# Shaping an antibody interface against a DUF302 protein

The target is a DUF302 domain-containing protein from Gammaproteobacteria, possibly one domain of a longer chain. Its binding site spans several strands, their adjoining loops and part of a helix.

Target sequence: MKASLKSLSDNIAQANDLFYLNNKSLDTVIGIMDKSLRKQGMQAEAISIDCVPLNKKIVFLLHDAKPDQADIAFGNKAGDINSTRQISLSELTVPVILTFMQEYFT

Starting antibody Fv: VH: QVQLVQSGAEVKKPGASVKVSCKAFGYTFTDYVIHWVRQAPGQGLEWVGWIDPESGGTNYAQKFQGRVTMTRDTSISTAYMELSRLRSDDTAVYYCARTIGFFSILNIWGQGTMVTVSS VL: DIQMTQSPSSVSASVGDRVTIACRASESNITFLNWYQQRPGKAPQLLIYAAYSLLSGVPSRFSGSGSGTDFTLTINSLQPEDFATYYCQQIQRTPHTFGGGTKLEIK

Modelled complex:
Amino acid sequence: MKASLKSLSDNIAQANDLFYLNNKSLDTVIGIMDKSLRKQGMQAEAISIDCVPLNKKIVFLLHDAKPDQADIAFGNKAGDINSTRQISLSELTVPVILTFMQEYFT
Amino acid sequence: QVQLVQSGAEVKKPGASVKVSCKAFGYTFTDYVIHWVRQAPGQGLEWVGWIDPESGGTNYAQKFQGRVTMTRDTSISTAYMELSRLRSDDTAVYYCARTIGFFSILNIWGQGTMVTVSS
Amino acid sequence: DIQMTQSPSSVSASVGDRVTIACRASESNITFLNWYQQRPGKAPQLLIYAAYSLLSGVPSRFSGSGSGTDFTLTINSLQPEDFATYYCQQIQRTPHTFGGGTKLEIK
Repeated sequence: MKASLKSLSDNIAQANDLFYLNNKSLDTVIGIMDKSLRKQGMQAEAISIDCVPLNKKIVFLLHDAKPDQADIAFGNKAGDINSTRQISLSELTVPVILTFMQEYFT
Repeated sequence: QVQLVQSGAEVKKPGASVKVSCKAFGYTFTDYVIHWVRQAPGQGLEWVGWIDPESGGTNYAQKFQGRVTMTRDTSISTAYMELSRLRSDDTAVYYCARTIGFFSILNIWGQGTMVTVSS
Repeated sequence: DIQMTQSPSSVSASVGDRVTIACRASESNITFLNWYQQRPGKAPQLLIYAAYSLLSGVPSRFSGSGSGTDFTLTINSLQPEDFATYYCQQIQRTPHTFGGGTKLEIK
């Protein structure tokens, strides 16, 4: 696992723990897509936060061509995108990720 | 080998319906959304909609709402697109395509099914 | 709906030429834009996703760029196998609209 993917994954896991403390009825699942995307020819990796009861998903996409930023999609399981953000990885902190989760899943 | 295999060509009269099948091989069918895209002869690509095989949920382009129905049979890994009240301008090749993952990036395409609507 | 306008509708070029195909979106802030190649009688094939990222196995002579509303596909040294029609597609919002296509003819 790349250092940037691991660092983002650790921050997402912490934000998810904090989110659960105040939202125990919402079941969220973290998915790491490091090898599956590459097997299909993408030059990227991704981490998802799936709120299964709401059919809502946040996907953080890390492109090899833009190593210092993440493209973020707020959508559903089917890949319909409601909104997107681009943010530097250094700004993608636990409080920021938690804010994204609170705004999109609540 | 990951692939999508579609049913054969169809000839229909105006007012009829057509149902095109798309059978998936080489992957877990319910893990990936299937999109339908059509192409009239000599024309460009037109997005019809998608189906999520796990839930059966769909999203149709407004142009086809009320005439298109997408279904699936998970026991045989097959998606279907049915188009009703056919018109001559529905004559097209209909493709099914699978996403590469979450994003609607269509990496795996069926071979296409020609549907001809003529009187 | 987001409309995608491609230009030119056709282009004739020689092997070795640099060719640029443009795609314009009717709305700003498009991030997720795909490019497809379609050879005559074949299904489309994905070349580029997220405006600039080449799918593995796509020759490096292909490149994508652009931001917001204006996107380009460039072929830096045209080869005989590049003779095809090219489509952009936005996947930012349903319906996932395609551009009208650009037919590349080798002269």

Binder residues carry the prefix HC (heavy chain) or LC (light chain), and unprefixed residues belong to the target. Numbering is sequential along each chain. All structures and binding effects here are computed predictions, not measurements. Each variant is built on the best design so far, the incumbent, and compared with it.

## The helix edge and the light-chain rim

With HC I100->A/LC T94->K, predicted binding drops sharply. In the incumbent, HC I100 rests against Q40 and M42 and hydrogen-bonds to Q40 through its backbone, while LC T94 grazes D80. Alanine would remove much of that nonpolar surface, but the variant yields no reliable model of the complex, and neither mutation can be blamed alone. Both are discarded.

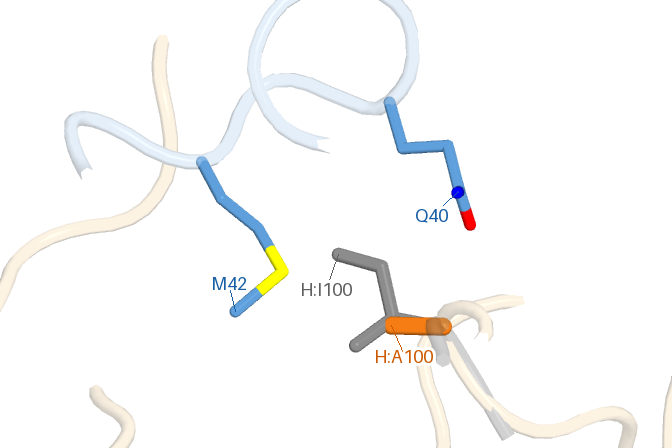
HC I100->A beside Q40 and M42, with the old side chain gray, the new one orange and target residues blue. Here and below, any dashes link polar atoms that lie close in one sampled model; the text follows the consensus of the predictions, so the two can differ.

If LC I91->T/LC Q92->F is introduced, the antibody is expected to bind worse. LC Q92 gives up a hydrogen bond to T84 for a ring lying against I81, S83 and T84, while LC position 91 stays marginal. Although LC H96 gains a hydrogen bond to D80, the lost bond or the smaller, more polar threonine may cost more. The incumbent stands.

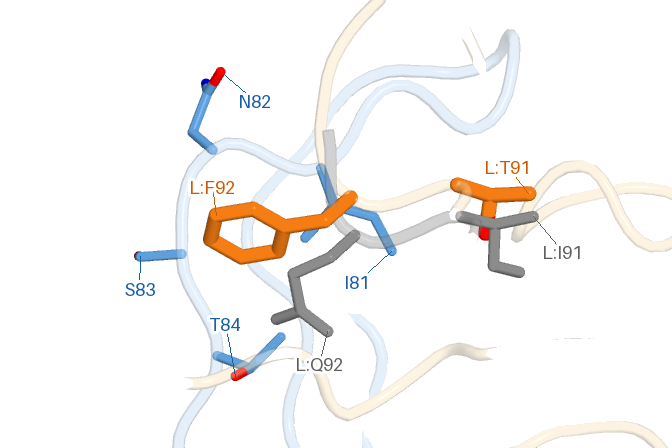
LC I91->T/LC Q92->F with target I81, N82, S83 and T84.

Relative to the incumbent, LC S56->H/LC H96->N seems to leave predicted complex formation unaffected. LC position 56 bonds to G41 backbone to backbone, which histidine does as readily as serine, and LC position 96 loses only a glancing contact with D80. Neither mutation is kept.

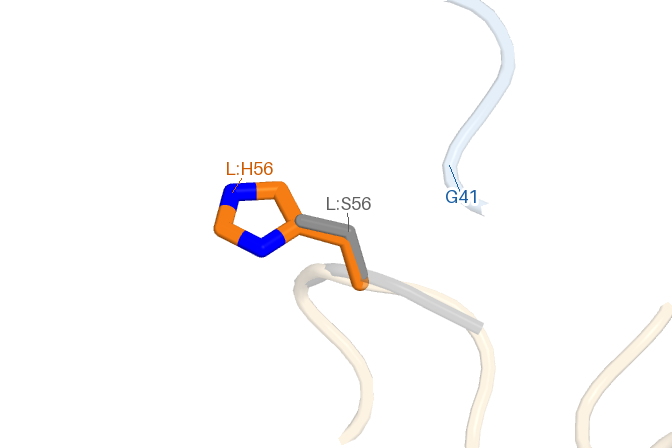
LC S56->H next to target G41.

Given LC H96->Y, modelled binding stays level. Tyrosine reaches D80, packing against it and forming a hydrogen bond where histidine only brushed it. The bond may merely repay the cost of displacing water from the carboxylate. Histidine is retained.

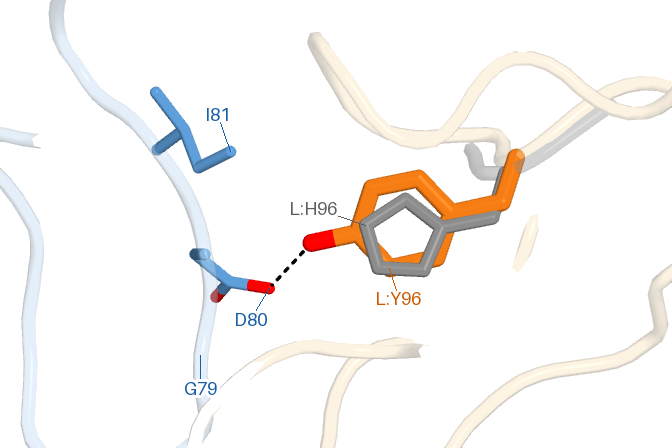
LC H96->Y with target G79, D80 and I81.

## The strand face and its borders

With HC F103->L in place, the antibody is predicted to bind better. The phenylalanine in CDR-H3 lies on V59, L61 and A73, whereas leucine only skims L61, A73, G79 and I81. Lighter contact does not itself explain a gain. However, neighboring HC F102 leaves K57 and meets L37, so the smaller residue may let that ring settle into more hydrophobic surroundings. This variant becomes the incumbent.

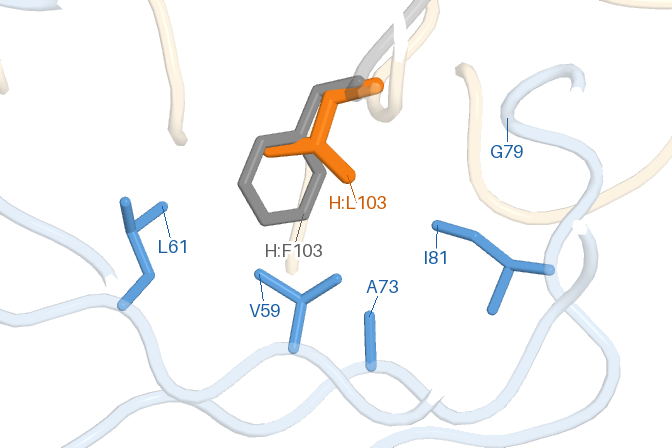
HC F103->L among target V59, L61, A73, G79 and I81.

Against that incumbent, HC D52->L/LC T31->I is computed to favor complex formation. HC position 52 exchanges a salt bridge with K77 for packing against it. LC position 31 loses its hydrogen bond to T84 but now lies against T84 and Q86 as well as D71. Polar side chains have carbon stems that aliphatic residues can cover, which may explain the gain, though the two contributions cannot be separated. Both mutations are carried forward.

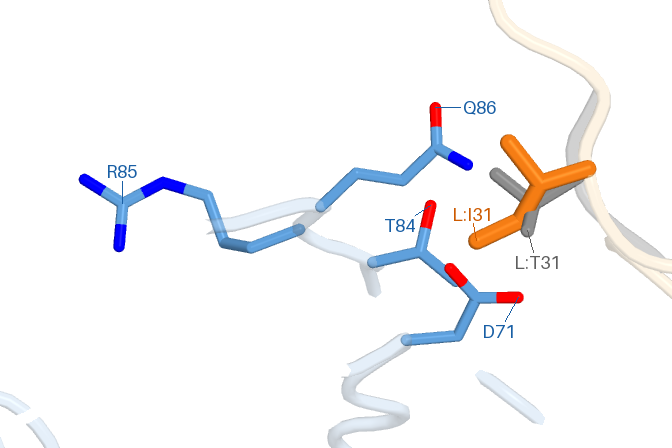
LC T31->I with target D71, T84, R85 and Q86.

Predicted binding falls with LC F32->L. The ring spans A73, I81 and T84, while leucine keeps I81 and T84 but misses A73. This patch appears to need the reach of the broader side chain, so phenylalanine stays.

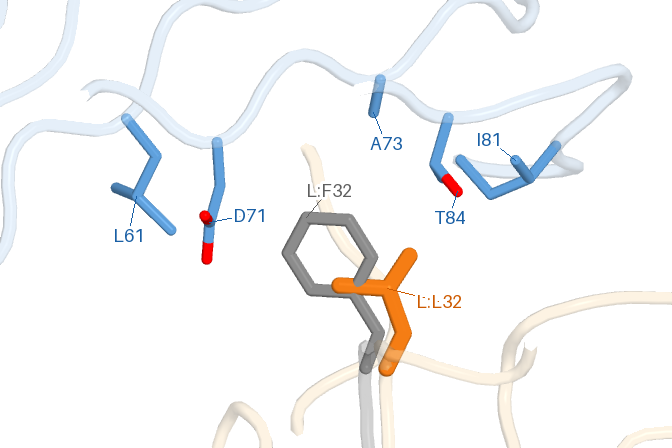
LC F32->L facing target L61, D71, A73, I81 and T84.

## CDR-L2 and the flank of CDR-H3

If HC S104->T/LC Y52->M is made, the antibody is expected to bind about equally well. LC Y52 lies along H63, A65 and K66 and hydrogen-bonds to D71, but methionine retains only K66. HC position 104 remains peripheral, near G79. New packing of HC I105 on M42 could offset a loss, or the tyrosine contacts may be worth little. The pair is not adopted.

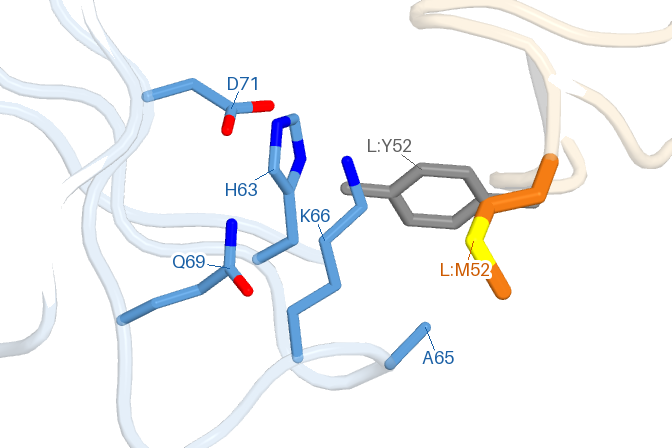
LC Y52->M with target H63, A65, K66, Q69 and D71.

Compared with the incumbent, LC Y52->N appears to leave modelled complex formation unchanged. Asparagine only grazes A65 and K66 and loses the D71 bond, while HC N107 gains a hydrogen bond to the Q40 backbone. Tolerance of two such different replacements suggests that the ring is dispensable, although the incumbent keeps it.

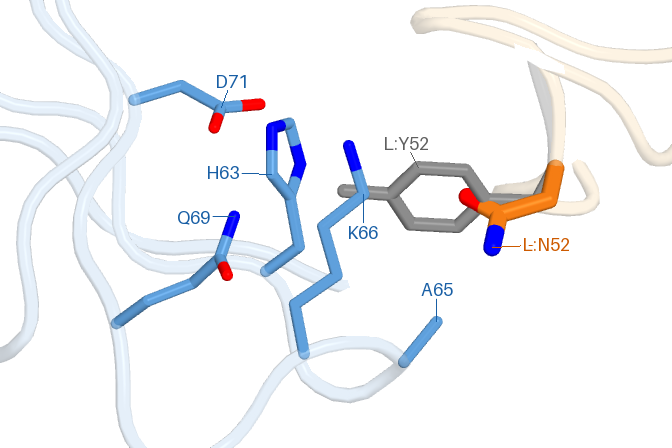
LC Y52->N with target H63, A65, K66, Q69 and D71.

Computed binding holds steady with HC I105->F. Isoleucine scarcely reaches M42, whereas phenylalanine presses on M42 and L61, and HC L103 settles against A73. The contacts do not explain why this extra packing brings no benefit. The mutation is set aside.

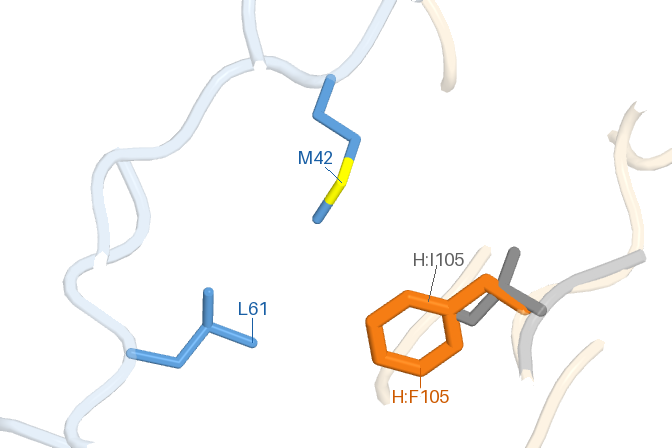
HC I105->F beside target M42 and L61.

## Around Q40 and the flanking loops

Once HC Y32->T/HC I100->Q is introduced, the antibody is predicted to bind far worse. HC Y32 packs against Q40 and hydrogen-bonds to it, but threonine makes no lasting contact. Glutamine at HC position 100 keeps Q40 and loses M42, a nonpolar partner better suited to isoleucine. Either loss could matter, and both mutations are rejected.

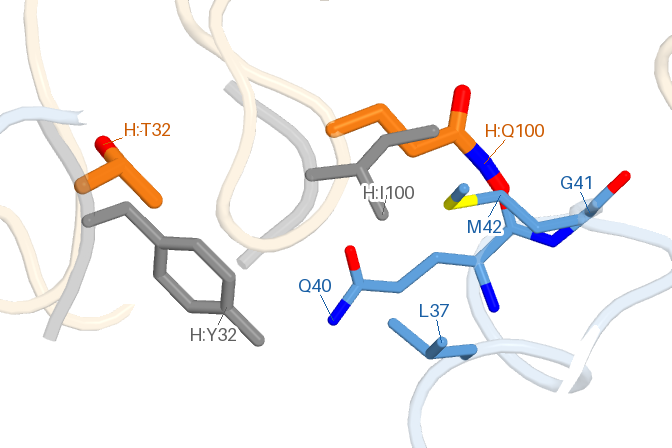
HC Y32->T/HC I100->Q with target L37, Q40, G41 and M42.

Relative to the incumbent, HC I100->H is predicted to disfavor complex formation. Histidine still meets M42 and makes a backbone hydrogen bond to Q40, but no longer packs against Q40, and HC Y32 loses its own bond to that residue. A flat, polar ring probably fits here less well than a branched aliphatic chain. Isoleucine remains.

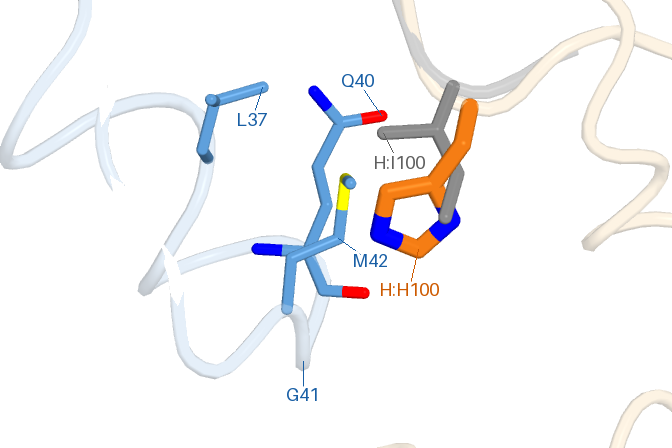
HC I100->H with target L37, Q40, G41 and M42.

Modelled binding drops steeply with LC S53->R. Serine lightly touches H63, and arginine presses against it. Hydrogen bonds also shift elsewhere: LC Y52 gains K66, and HC N107 replaces HC Y32 as a partner of Q40. The contacts give no clear cause, but a long, positive side chain may crowd this edge or sit poorly near K66. Serine is kept.

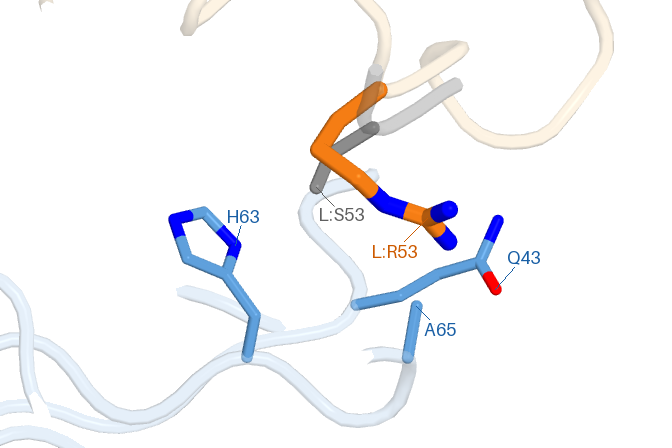
LC S53->R near target Q43, H63 and A65.

If HC V33->F/LC L55->Y is made, the antibody is expected to bind much worse. HC F33 adds K77 to the existing A78 contact, and LC Y55 keeps G41 while bonding to the Q40 backbone. Meanwhile D80 loses its packing with HC W50 and LC T94 and its hydrogen bond with HC N59. One or both larger residues may lever the antibody away from that loop. Neither is retained.

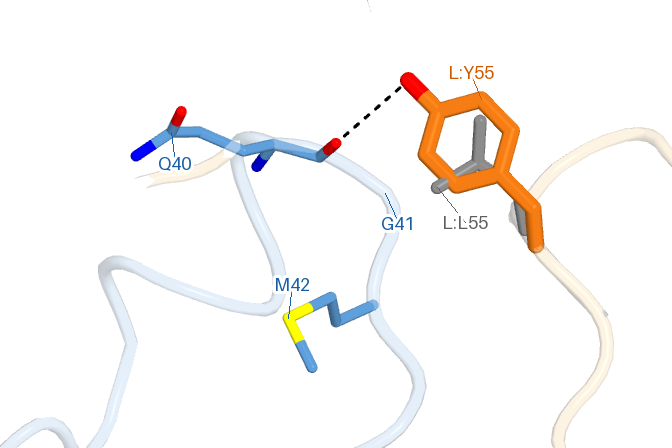
LC L55->Y with target Q40, G41 and M42.

Set against the incumbent, HC S104->G seems to make little difference to predicted complex formation. Serine only brushes A78 and G79, and glycine has no stable contact. As the earlier threonine variant also suggests, this side chain probably contributes little. The incumbent is unchanged.

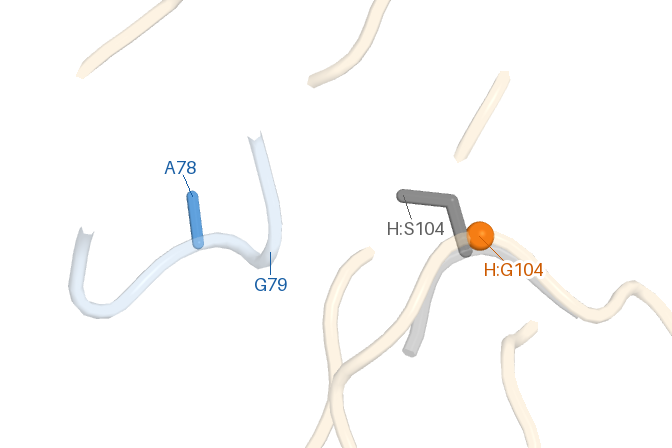
HC S104->G beside target A78 and G79.

Predicted binding rises with HC N107->L. Asparagine hardly reaches Q40, whereas leucine packs against it. HC Y32 loses its hydrogen bond to Q40, so covering the glutamine with a nonpolar side chain may be worth more than that bond. The mutation is kept.

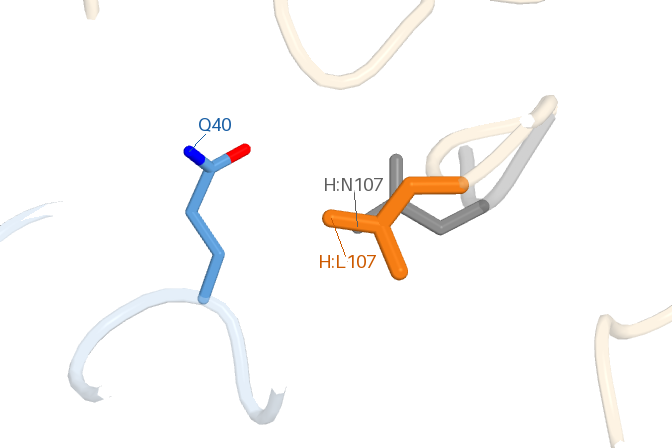
HC N107->L next to target Q40.

## The whole interface

The best design combines HC D52->L/HC F103->L/HC N107->L with LC T31->I. It is predicted to bind far better than the starting antibody, and its interface is modelled with confidence.

Final sequence: VH: QVQLVQSGAEVKKPGASVKVSCKAFGYTFTDYVIHWVRQAPGQGLEWVGWILPESGGTNYAQKFQGRVTMTRDTSISTAYMELSRLRSDDTAVYYCARTIGFLSILLIWGQGTMVTVSS VL: DIQMTQSPSSVSASVGDRVTIACRASESNIIFLNWYQQRPGKAPQLLIYAAYSLLSGVPSRFSGSGSGTDFTLTINSLQPEDFATYYCQQIQRTPHTFGGGTKLEIK

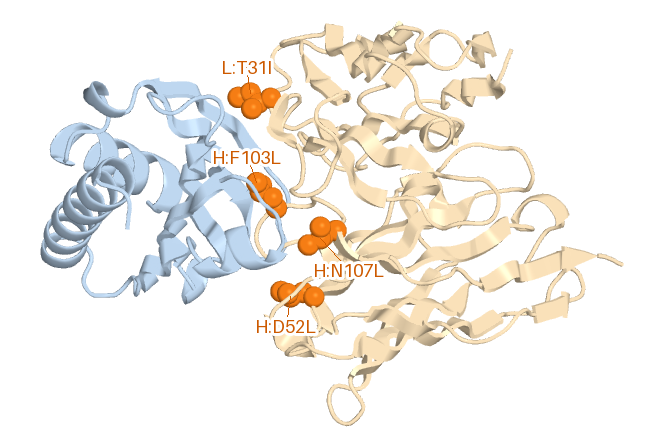
The final complex, with the target pale blue, the binder pale orange and side chains that differ from the start as orange spheres.

The predictions favor a hydrophobic center with carefully sized side chains. HC F102 covers M33, L37, A46, V59 and L61, and leucine is preferred to a second ring at HC position 103. LC position 32 does better with phenylalanine over A73, I81 and T84. Around Q40 and M42, branched aliphatic residues are favored: isoleucine at HC position 100 and leucine at HC position 107. HC L52 against K77 and LC I31 against D71 and Q86 are supported as a pair.

Polar contacts surround this center, although none is tested in isolation. HC E54 pairs with K77, HC W50 and HC N59 bond to D80, HC R98 to Q40 and LC Q92 to T84, while the CDR-L2 backbone holds G41 and Q43. LC positions 52, 56 and 96 and HC positions 104 and 105 tolerate the replacements tried.

The predictions argue against small or polar replacements for HC I100, arginine at LC position 53, the LC I91->T/LC Q92->F pair, and aromatics placed together at HC position 33 and LC position 55. They favor side chains that fit without displacing their neighbors over those that simply touch more of the target.